# Side-chain recognition at a minor tail protein

The target is a minor tail protein from Streptomycetaceae, possibly a single domain of it.

Target sequence: MDRLPAALQPIRDREQALPREASIYHESPVRHTITFAWDAPDGVDDGLAVIVSSGALPVPAVGGHVAVHDHDVRVVAVRTSYTRSDDEGVPLLFTRVTVAAPE

Starting minibinder: SYIEKVVEEALDYALAVAKLTNRAMKDGEDPEYVSELIVLFDKLVSKSVKLKEMVKDGASDEEIDELIEEINEAMEKAKEFLQ

Predicted structure:
């Protein structure tokens, strides 16, 4: 009997619905989108920059500083979502980097 | 040109979808909804890039028209998400 927690079953179900080759191997490059977003005090979030790449990009570390368009910002949060394109099963990574003004 | 306008419009929709995706991720919305937005964003960007490459490489009018139709369908779907 399968002992997978019910909360995780949807992940297994979706993985099993993919064609076998798409779920394990992919011959096309991954596509990675990194966005830099400001977490505005009023809750209205607007993107500052977007990088779209035909390969995985390094992601900055929380608590560090990074230059975006040659201006230093402080990294306050990072979240990446993993999925696949619906036509060829290309791995898609979409990363939100929440930034703030440097101190 | 007409093709440049299609690409420009599709990329404008892509940026709007990326913004919506950022908001959905920040707000902790349903992962399946977030995935739909990411897939749509990718479709708008990747097909627009492919269209520019096909024109540059001299693809047939039929191939170009078919891709434009796919991009238009993606833009219509983006309108639904954006209202």
């Amino acid at each position: 009997m399968d002992r997978l927690p019910a909360a995780l079953q949807p992940i297994r179900d979706r993985e099993q619905a993919l064609p076998r080759e798409a779920s394990i191997y992919h011959e096309s490059p991954v596509r990675h989108t990194i966005t830099f977003a400001w977490d505005a005090p009023d809750g209205v979030d607007d993107g500052l920059a977007v990088i779209v790449s035909s390969g995985a990009l390094p992601v900055p570390a929380v608590g560090g500083h990074v230059a975006v368009h040659d201006h230093d910002v402080r990294v306050v949060a990072v979240r990446t979502s993993y999925t696949r394109s619906d036509d060829e099963g290309v791995p898609l990574l979409f990363t939100r980097v929440t930034v703030a003004a440097p101190e | 040109s007409y093709i440049e306008k299609v690409v420009e419009e599709a990329l404008d929709y892509a940026l709007a979808v990326a913004k919506l995706t950022n908001r959905a991720m920040k707000d902790g919305e349903d992962p399946e909804y977030v995935s739909e937005l990411i897939v749509l964003f990718d479709k708008l960007v990747s097909k627009s890039v492919k269209l520019k490459e096909m024109v540059k490489d001299g693809a047939s009018d039929e191939e170009i028209d078919e891709l434009i139709e796919e991009i238009n369908e993606a833009m219509e779907k983006a309108k639904e998400f954006l209202q």

All structures and binding effects described here are predicted by computation, not measured.

## Trial 1: Binder positions 41 and 47

With tyrosine in place of Phe41 and leucine in place of Lys47, both in helix 2, predicted binding is weaker than for the starting design, the first parent. Tyr41 adds a hydrogen bond to target Thr33 but leaves target Val52, while uncharged Leu47 forfeits the salt bridge to target Asp87.

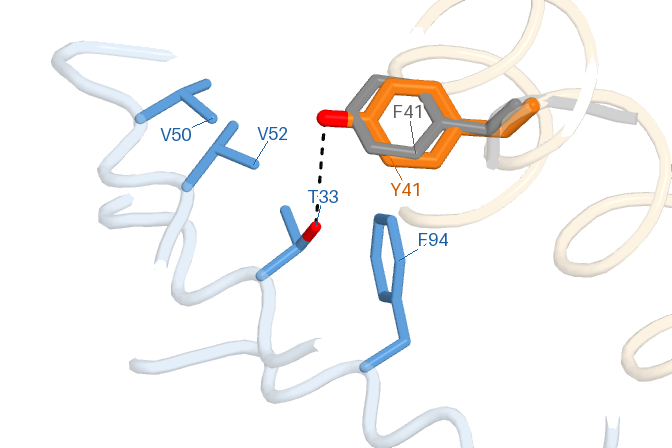
Tyrosine replacing Phe41 near target Thr33, Val52 and Phe94, with the old side chain gray, the new orange and the target blue. Dashes in these pictures mark polar contacts in a single prediction; the text follows the consensus of the predictions, so the two can differ.

## Trial 2: Binder positions 18, 26 and 42

With leucine for Ala18 and tyrosine for Lys26 in helix 1, plus glutamate for Asp42 in helix 2, the modelled hold loosens. Leu18 reaches target Val50, and Glu42 keeps the salt bridge to target Arg31. Tyr26 still lies against target Arg96 but cannot pair with target Asp39, one possible cost.

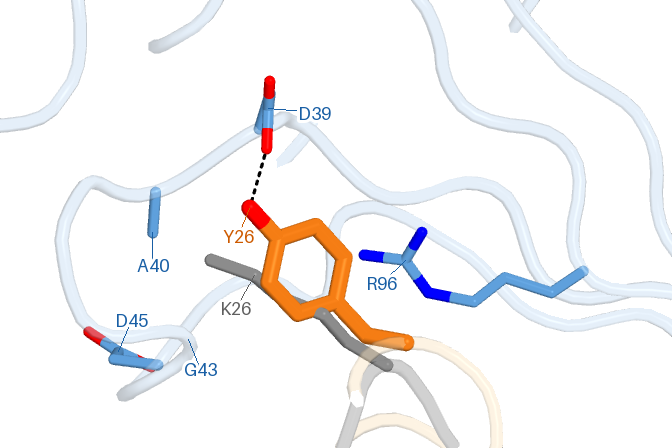
Tyrosine replacing Lys26 near target Asp39 and Arg96.

## Trial 3: Binder positions 15 and 26

Isoleucine in place of Leu15 and threonine in place of Lys26 weaken predicted binding. Position 15, in helix 1, loses a marginal contact with target Val50. Thr26 hydrogen-bonds to target Arg96, which may not repay the lost salt bridge and packing of the longer lysine.

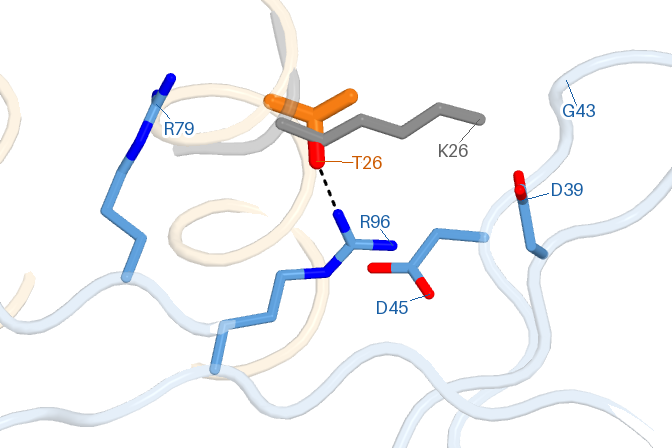
Threonine replacing Lys26 near target Asp39 and Arg96.

## Trial 4: Binder positions 22 and 42

Tryptophan for Asn22 with valine for Asp42 looks like a large step backward in the predictions. No reliable complex emerges. In the parent, Asn22 of helix 1 hydrogen-bonds to target Thr35, where an indole may be too bulky, and valine cannot reproduce the charge pairing with target Arg31.

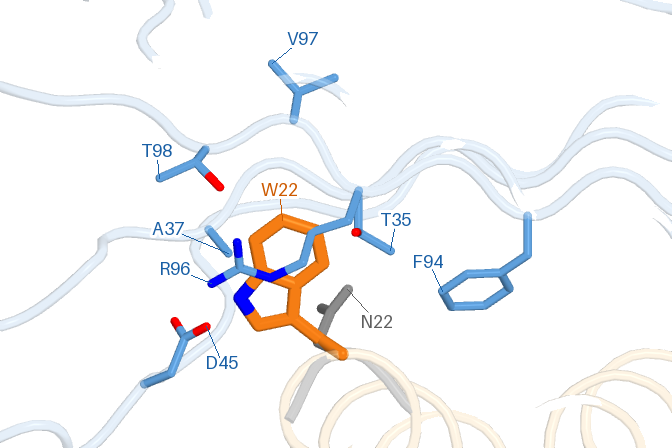
Tryptophan replacing Asn22, overlaid on the parent's pose near target Thr35 and Arg96.

## Trial 5: Binder positions 21, 25 and 47

The variant with alanine for Thr21, phenylalanine for Met25 and glycine for Lys47 is predicted to bind far less strongly than the parent. Its placement is uncertain, so contacts cannot explain the result. The original Thr21 and Met25, in helix 1, both rest on target Phe94; glycine removes a charge and may destabilize helix 2.

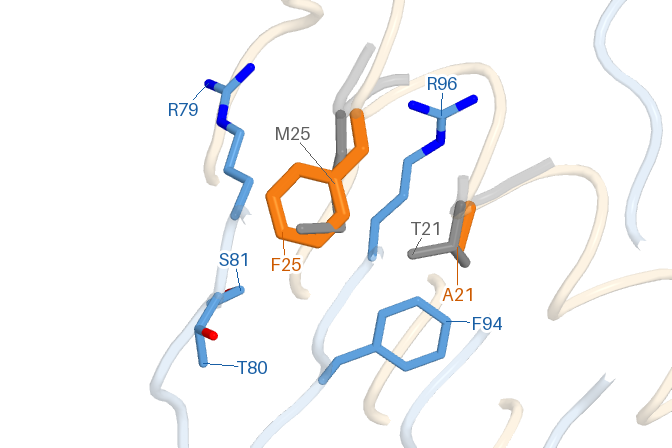
Phenylalanine replacing Met25 and alanine replacing Thr21 near target Arg79 and Phe94.

## Trial 6: Binder positions 22 and 23

With serine in place of Asn22 and phenylalanine in place of Arg23, the computed hold tightens. Ser22 keeps the hydrogen bond to target Thr35 and adds one to target Arg96, suggesting that a small hydroxyl fits well here. Phe23 lies against target Asp45, which arginine only grazed. Either could be responsible, and both pass into the new parent.

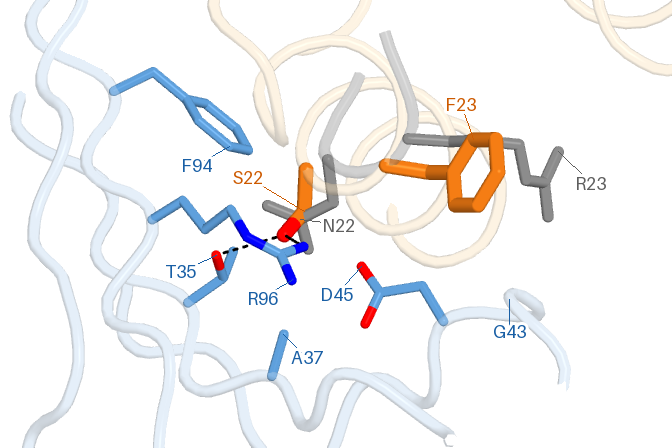
Serine replacing Asn22 and phenylalanine replacing Arg23 near target Thr35, Asp45 and Arg96.

## Trial 7: Binder positions 41 and 53

Isoleucine for Phe41 and lysine for Glu53, both in helix 2, greatly weaken predicted binding. Position 53 makes no lasting target contact either way. Ile41 keeps target Phe94 but loses Thr33 and Val52, and binder Ser22 slips off target Thr35. A branched side chain probably covers this strand surface less well than a ring.

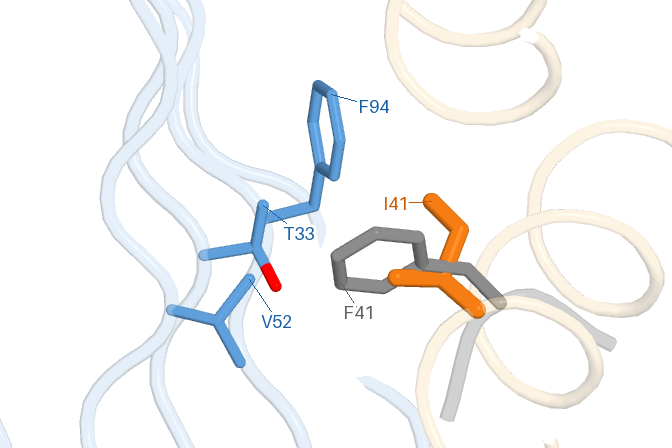
Isoleucine replacing Phe41 near target Thr33, Val52 and Phe94.

## Trial 8: Binder positions 35 and 39

Glutamate in place of Ser35 with glutamine in place of Val39 looks like an improvement in the model. From helix 2, Glu35 hydrogen-bonds to target Thr83, and Gln39 to the backbone of target Arg84 and Asp86. These bonds apparently outweigh Glu35's proximity to the like-charged Asp86 and the loss of binder Lys43's salt bridge to it. Both substitutions are kept.

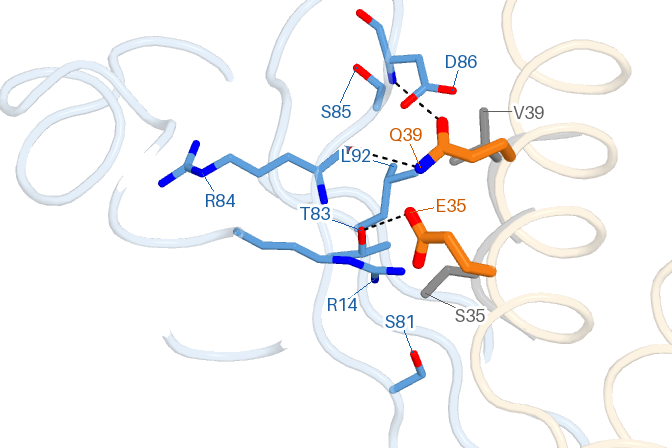
Glutamate replacing Ser35 and glutamine replacing Val39 near target Thr83, Arg84 and Asp86.

## Trial 9: Binder positions 27, 28 and 41

With serine for Asp27, histidine for Gly28 and threonine for Phe41, the variant is expected to bind less strongly than the parent. Loop positions 27 and 28 at most brush target Arg79. Thr41 scarcely reaches target Thr33 and Phe94, so lost ring packing is a plausible cause.

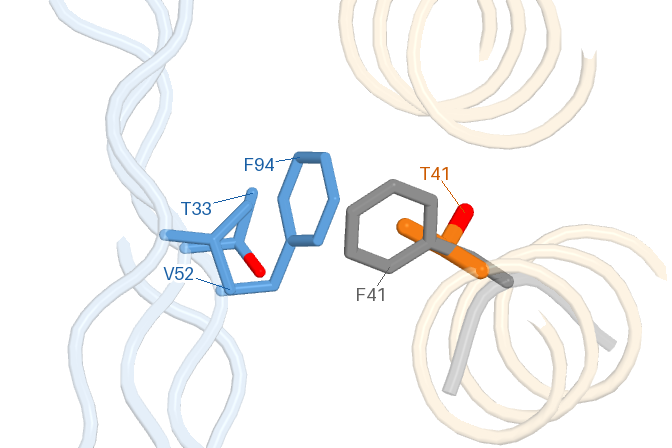
Threonine replacing Phe41 near target Thr33 and Phe94.

## Trial 10: Binder positions 27 and 47

With asparagine in place of Asp27 and phenylalanine in place of Lys47, the predicted hold loosens sharply. Asn27 loses a faint contact with target Arg79, and Phe47 only skims target Asp87. A ring offers that loop carboxylate no countercharge, which may explain much of the decline.

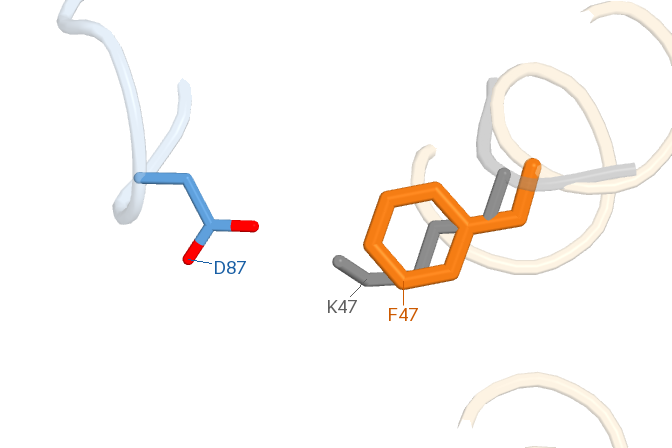
Phenylalanine replacing Lys47 near target Asp87.

## Trial 11: Binder positions 27 and 39

Leucine for Asp27 and serine for Gln39 bring much weaker computed binding. Leu27 stays clear of the target. Ser39 hydrogen-bonds to target Asp86 but seems too short to reproduce glutamine's backbone bonds, and binder Glu35 loses its bond to target Thr83. The returning salt bridge from binder Lys43 does not compensate.

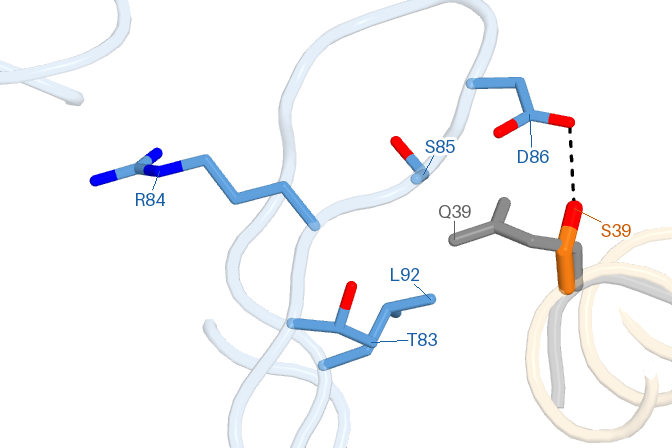
Serine replacing Gln39 near target Arg84, Ser85 and Asp86.

## Trial 12: Binder positions 41 and 42

Tyrosine in place of Phe41 with asparagine in place of Asp42 looks like a setback in the predictions. Tyr41 again hydrogen-bonds to target Thr33. Asn42 avoids the like charge of target Glu88 but reduces the salt bridge with target Arg31 to a neutral hydrogen bond, possibly a poor exchange.

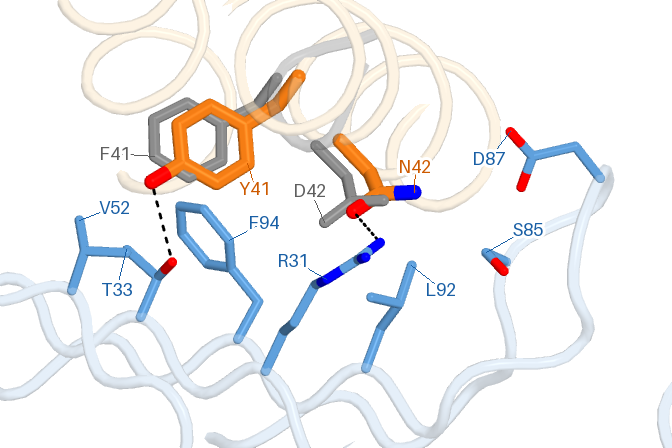
Tyrosine replacing Phe41 and asparagine replacing Asp42 near target Arg31, Thr33 and Phe94.

## Trial 13: Binder positions 18, 38 and 42

The variant with leucine for Ala18, tyrosine for Ile38 and tryptophan for Asp42 is predicted to bind far less strongly than the parent. It finds no dependable binding position. Ala18 and, from helix 2, Ile38 both contact target Phe94 in the parent, so enlarging them may crowd that ring, while tryptophan removes the partner of target Arg31.

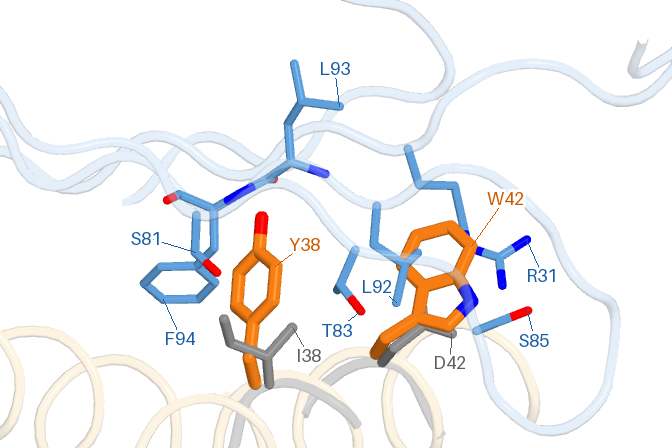
Tyrosine replacing Ile38 and tryptophan replacing Asp42, overlaid on the parent's pose near target Arg31, Leu92 and Phe94.

## Trial 14: Binder positions 23 and 25

With leucine in place of Phe23 and serine in place of Met25, the modelled hold loosens. Leu23 still meets target Asp45. Ser25 preserves a backbone hydrogen bond to target Arg79 but gives up methionine's packing across target Arg79, Thr80, Ser81 and Phe94, the likelier cost.

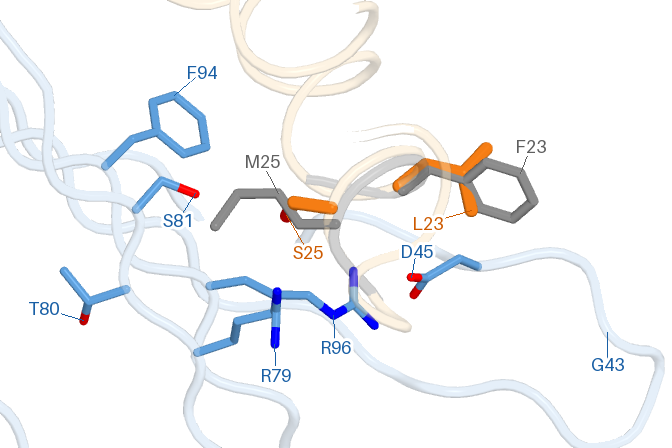
Leucine replacing Phe23 and serine replacing Met25 near target Asp45, Arg79 and Phe94.

## Trial 15: Binder positions 15 and 25

Aspartate for Leu15 and glycine for Met25 severely weaken predicted binding. Charged Asp15 abandons the nonpolar target Val50, on which leucine now rests in the parent. Gly25 retains neither methionine's packing nor its backbone bond, and binder Ala18 and Ser22 also lose contacts, suggesting that helix 1 sits less snugly.

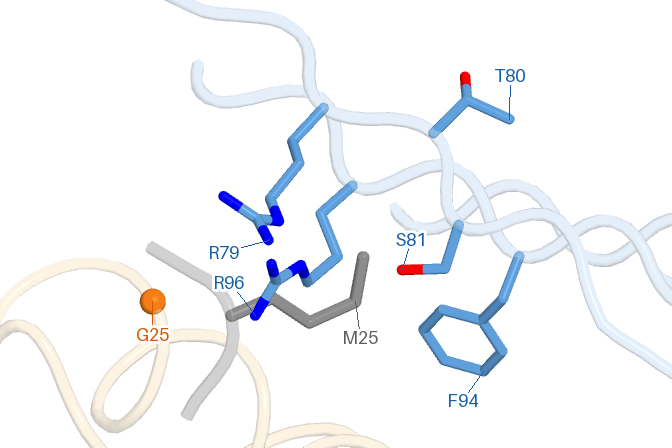
Glycine replacing Met25 near target Arg79, Thr80 and Phe94.

## Trial 16: Binder positions 12, 13 and 41

Glycine for Asp12, leucine for Tyr13 and histidine for Phe41 together look like a step forward in the model. Positions 12 and 13, in helix 1, have no stable target contact before or after. His41 keeps the ring packing on target Thr33 and Phe94 and hydrogen-bonds to Thr33, while binder Lys19 and Val45 gain target Val50 and Val52 respectively. Tyrosine also bonded to Thr33, so histidine's smaller ring may matter, though its effect is not isolated. All three enter the parent.

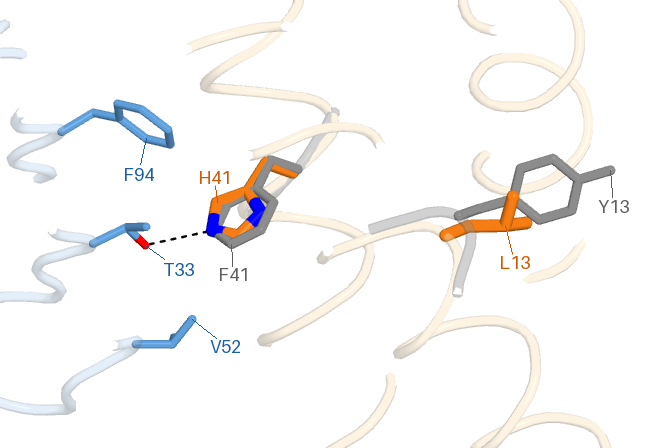
Histidine replacing Phe41 and leucine replacing Tyr13, with target Thr33, Val52 and Phe94.

## Trial 17: Binder positions 22, 35 and 42

With aspartate for Ser22, methionine for Glu35 and tyrosine for Asp42, the variant is expected to bind far less strongly than the parent. Asp22 gains a salt bridge to target Arg96 but approaches the like-charged target Asp45. Met35 cannot keep the hydrogen bond to target Thr83, and Tyr42 trades charge pairing with target Arg31 for broader packing. The additions apparently fail to replace the lost polar contacts.

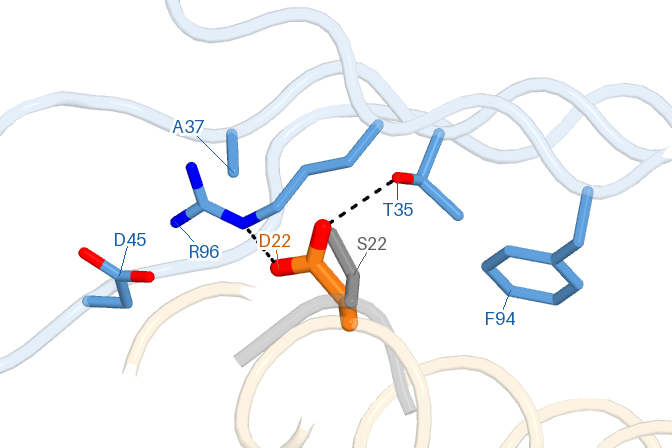
Aspartate replacing Ser22 near target Thr35, Asp45 and Arg96.

## Trial 18: Binder positions 18, 26 and 39

With leucine for Ala18, methionine for Lys26 and tyrosine for Gln39, the predicted hold loosens drastically. No trustworthy arrangement is found, leaving the cause open. Leucine may crowd target Phe94, methionine removes a charge from the side chain lying on target Arg96, and tyrosine lacks the amide that bonded to the target's backbone.

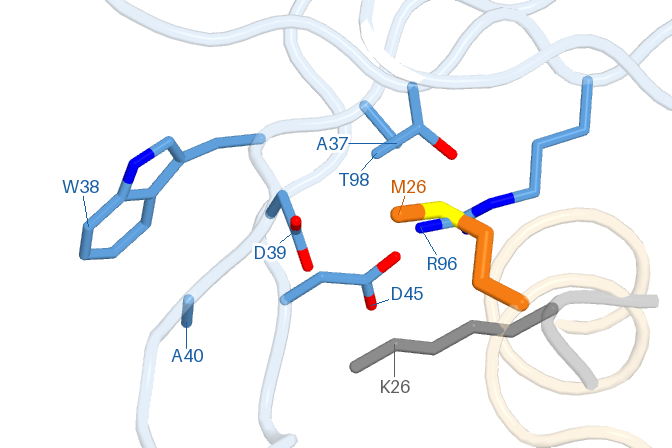
Methionine replacing Lys26, overlaid on the parent's pose near target Asp39 and Arg96.

## What the target wants from a binder

The best design comes from trial 16 and combines Gly12, Leu13, Ser22, Phe23, Glu35, Gln39 and His41. It is predicted to bind far better than the starting design, with a confidently modelled interface.

Final sequence: SYIEKVVEEALGLALAVAKLTSFAMKDGEDPEYVEELIQLHDKLVSKSVKLKEMVKDGASDEEIDELIEEINEAMEKAKEFLQ

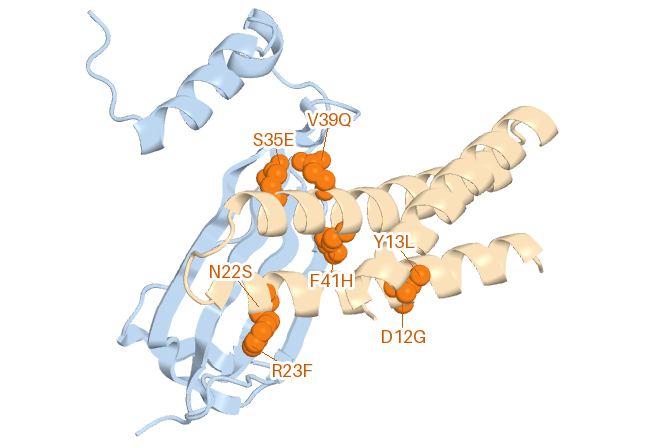
The final complex, with the target pale blue, the binder pale orange and side chains that differ from the start as orange spheres.

Because substitutions came in groups, individual preferences remain inferences. The predictions favor close packing around target Phe94 by binder Ala18, Thr21, Met25, Ile38 and His41, with a small residue at 18, a long flexible one at 25 and a compact polar ring at 41. Binder Leu15 and Lys19 extend this packing to target Val50, and Phe23 covers target Asp45.

Around that center they favor well-fitted polar side chains: serine at 22 for target Thr35 and Arg96, lysine at 26 along target Arg96, glutamate at 35 for target Thr83, and glutamine at 39 for the backbone of target Arg84 and Asp86. Binder Asp42 and Lys47 supply countercharges to target Arg31 and Asp87.

They disfavor added bulk at binder positions 18, 22 and 38, short side chains at 25 and 39, loss of the ring at 41, and neutral residues at 26, 42 and 47. Even the charge-preserving glutamate at 42 appears in a variant predicted to be weaker, so fit seems to matter alongside charge.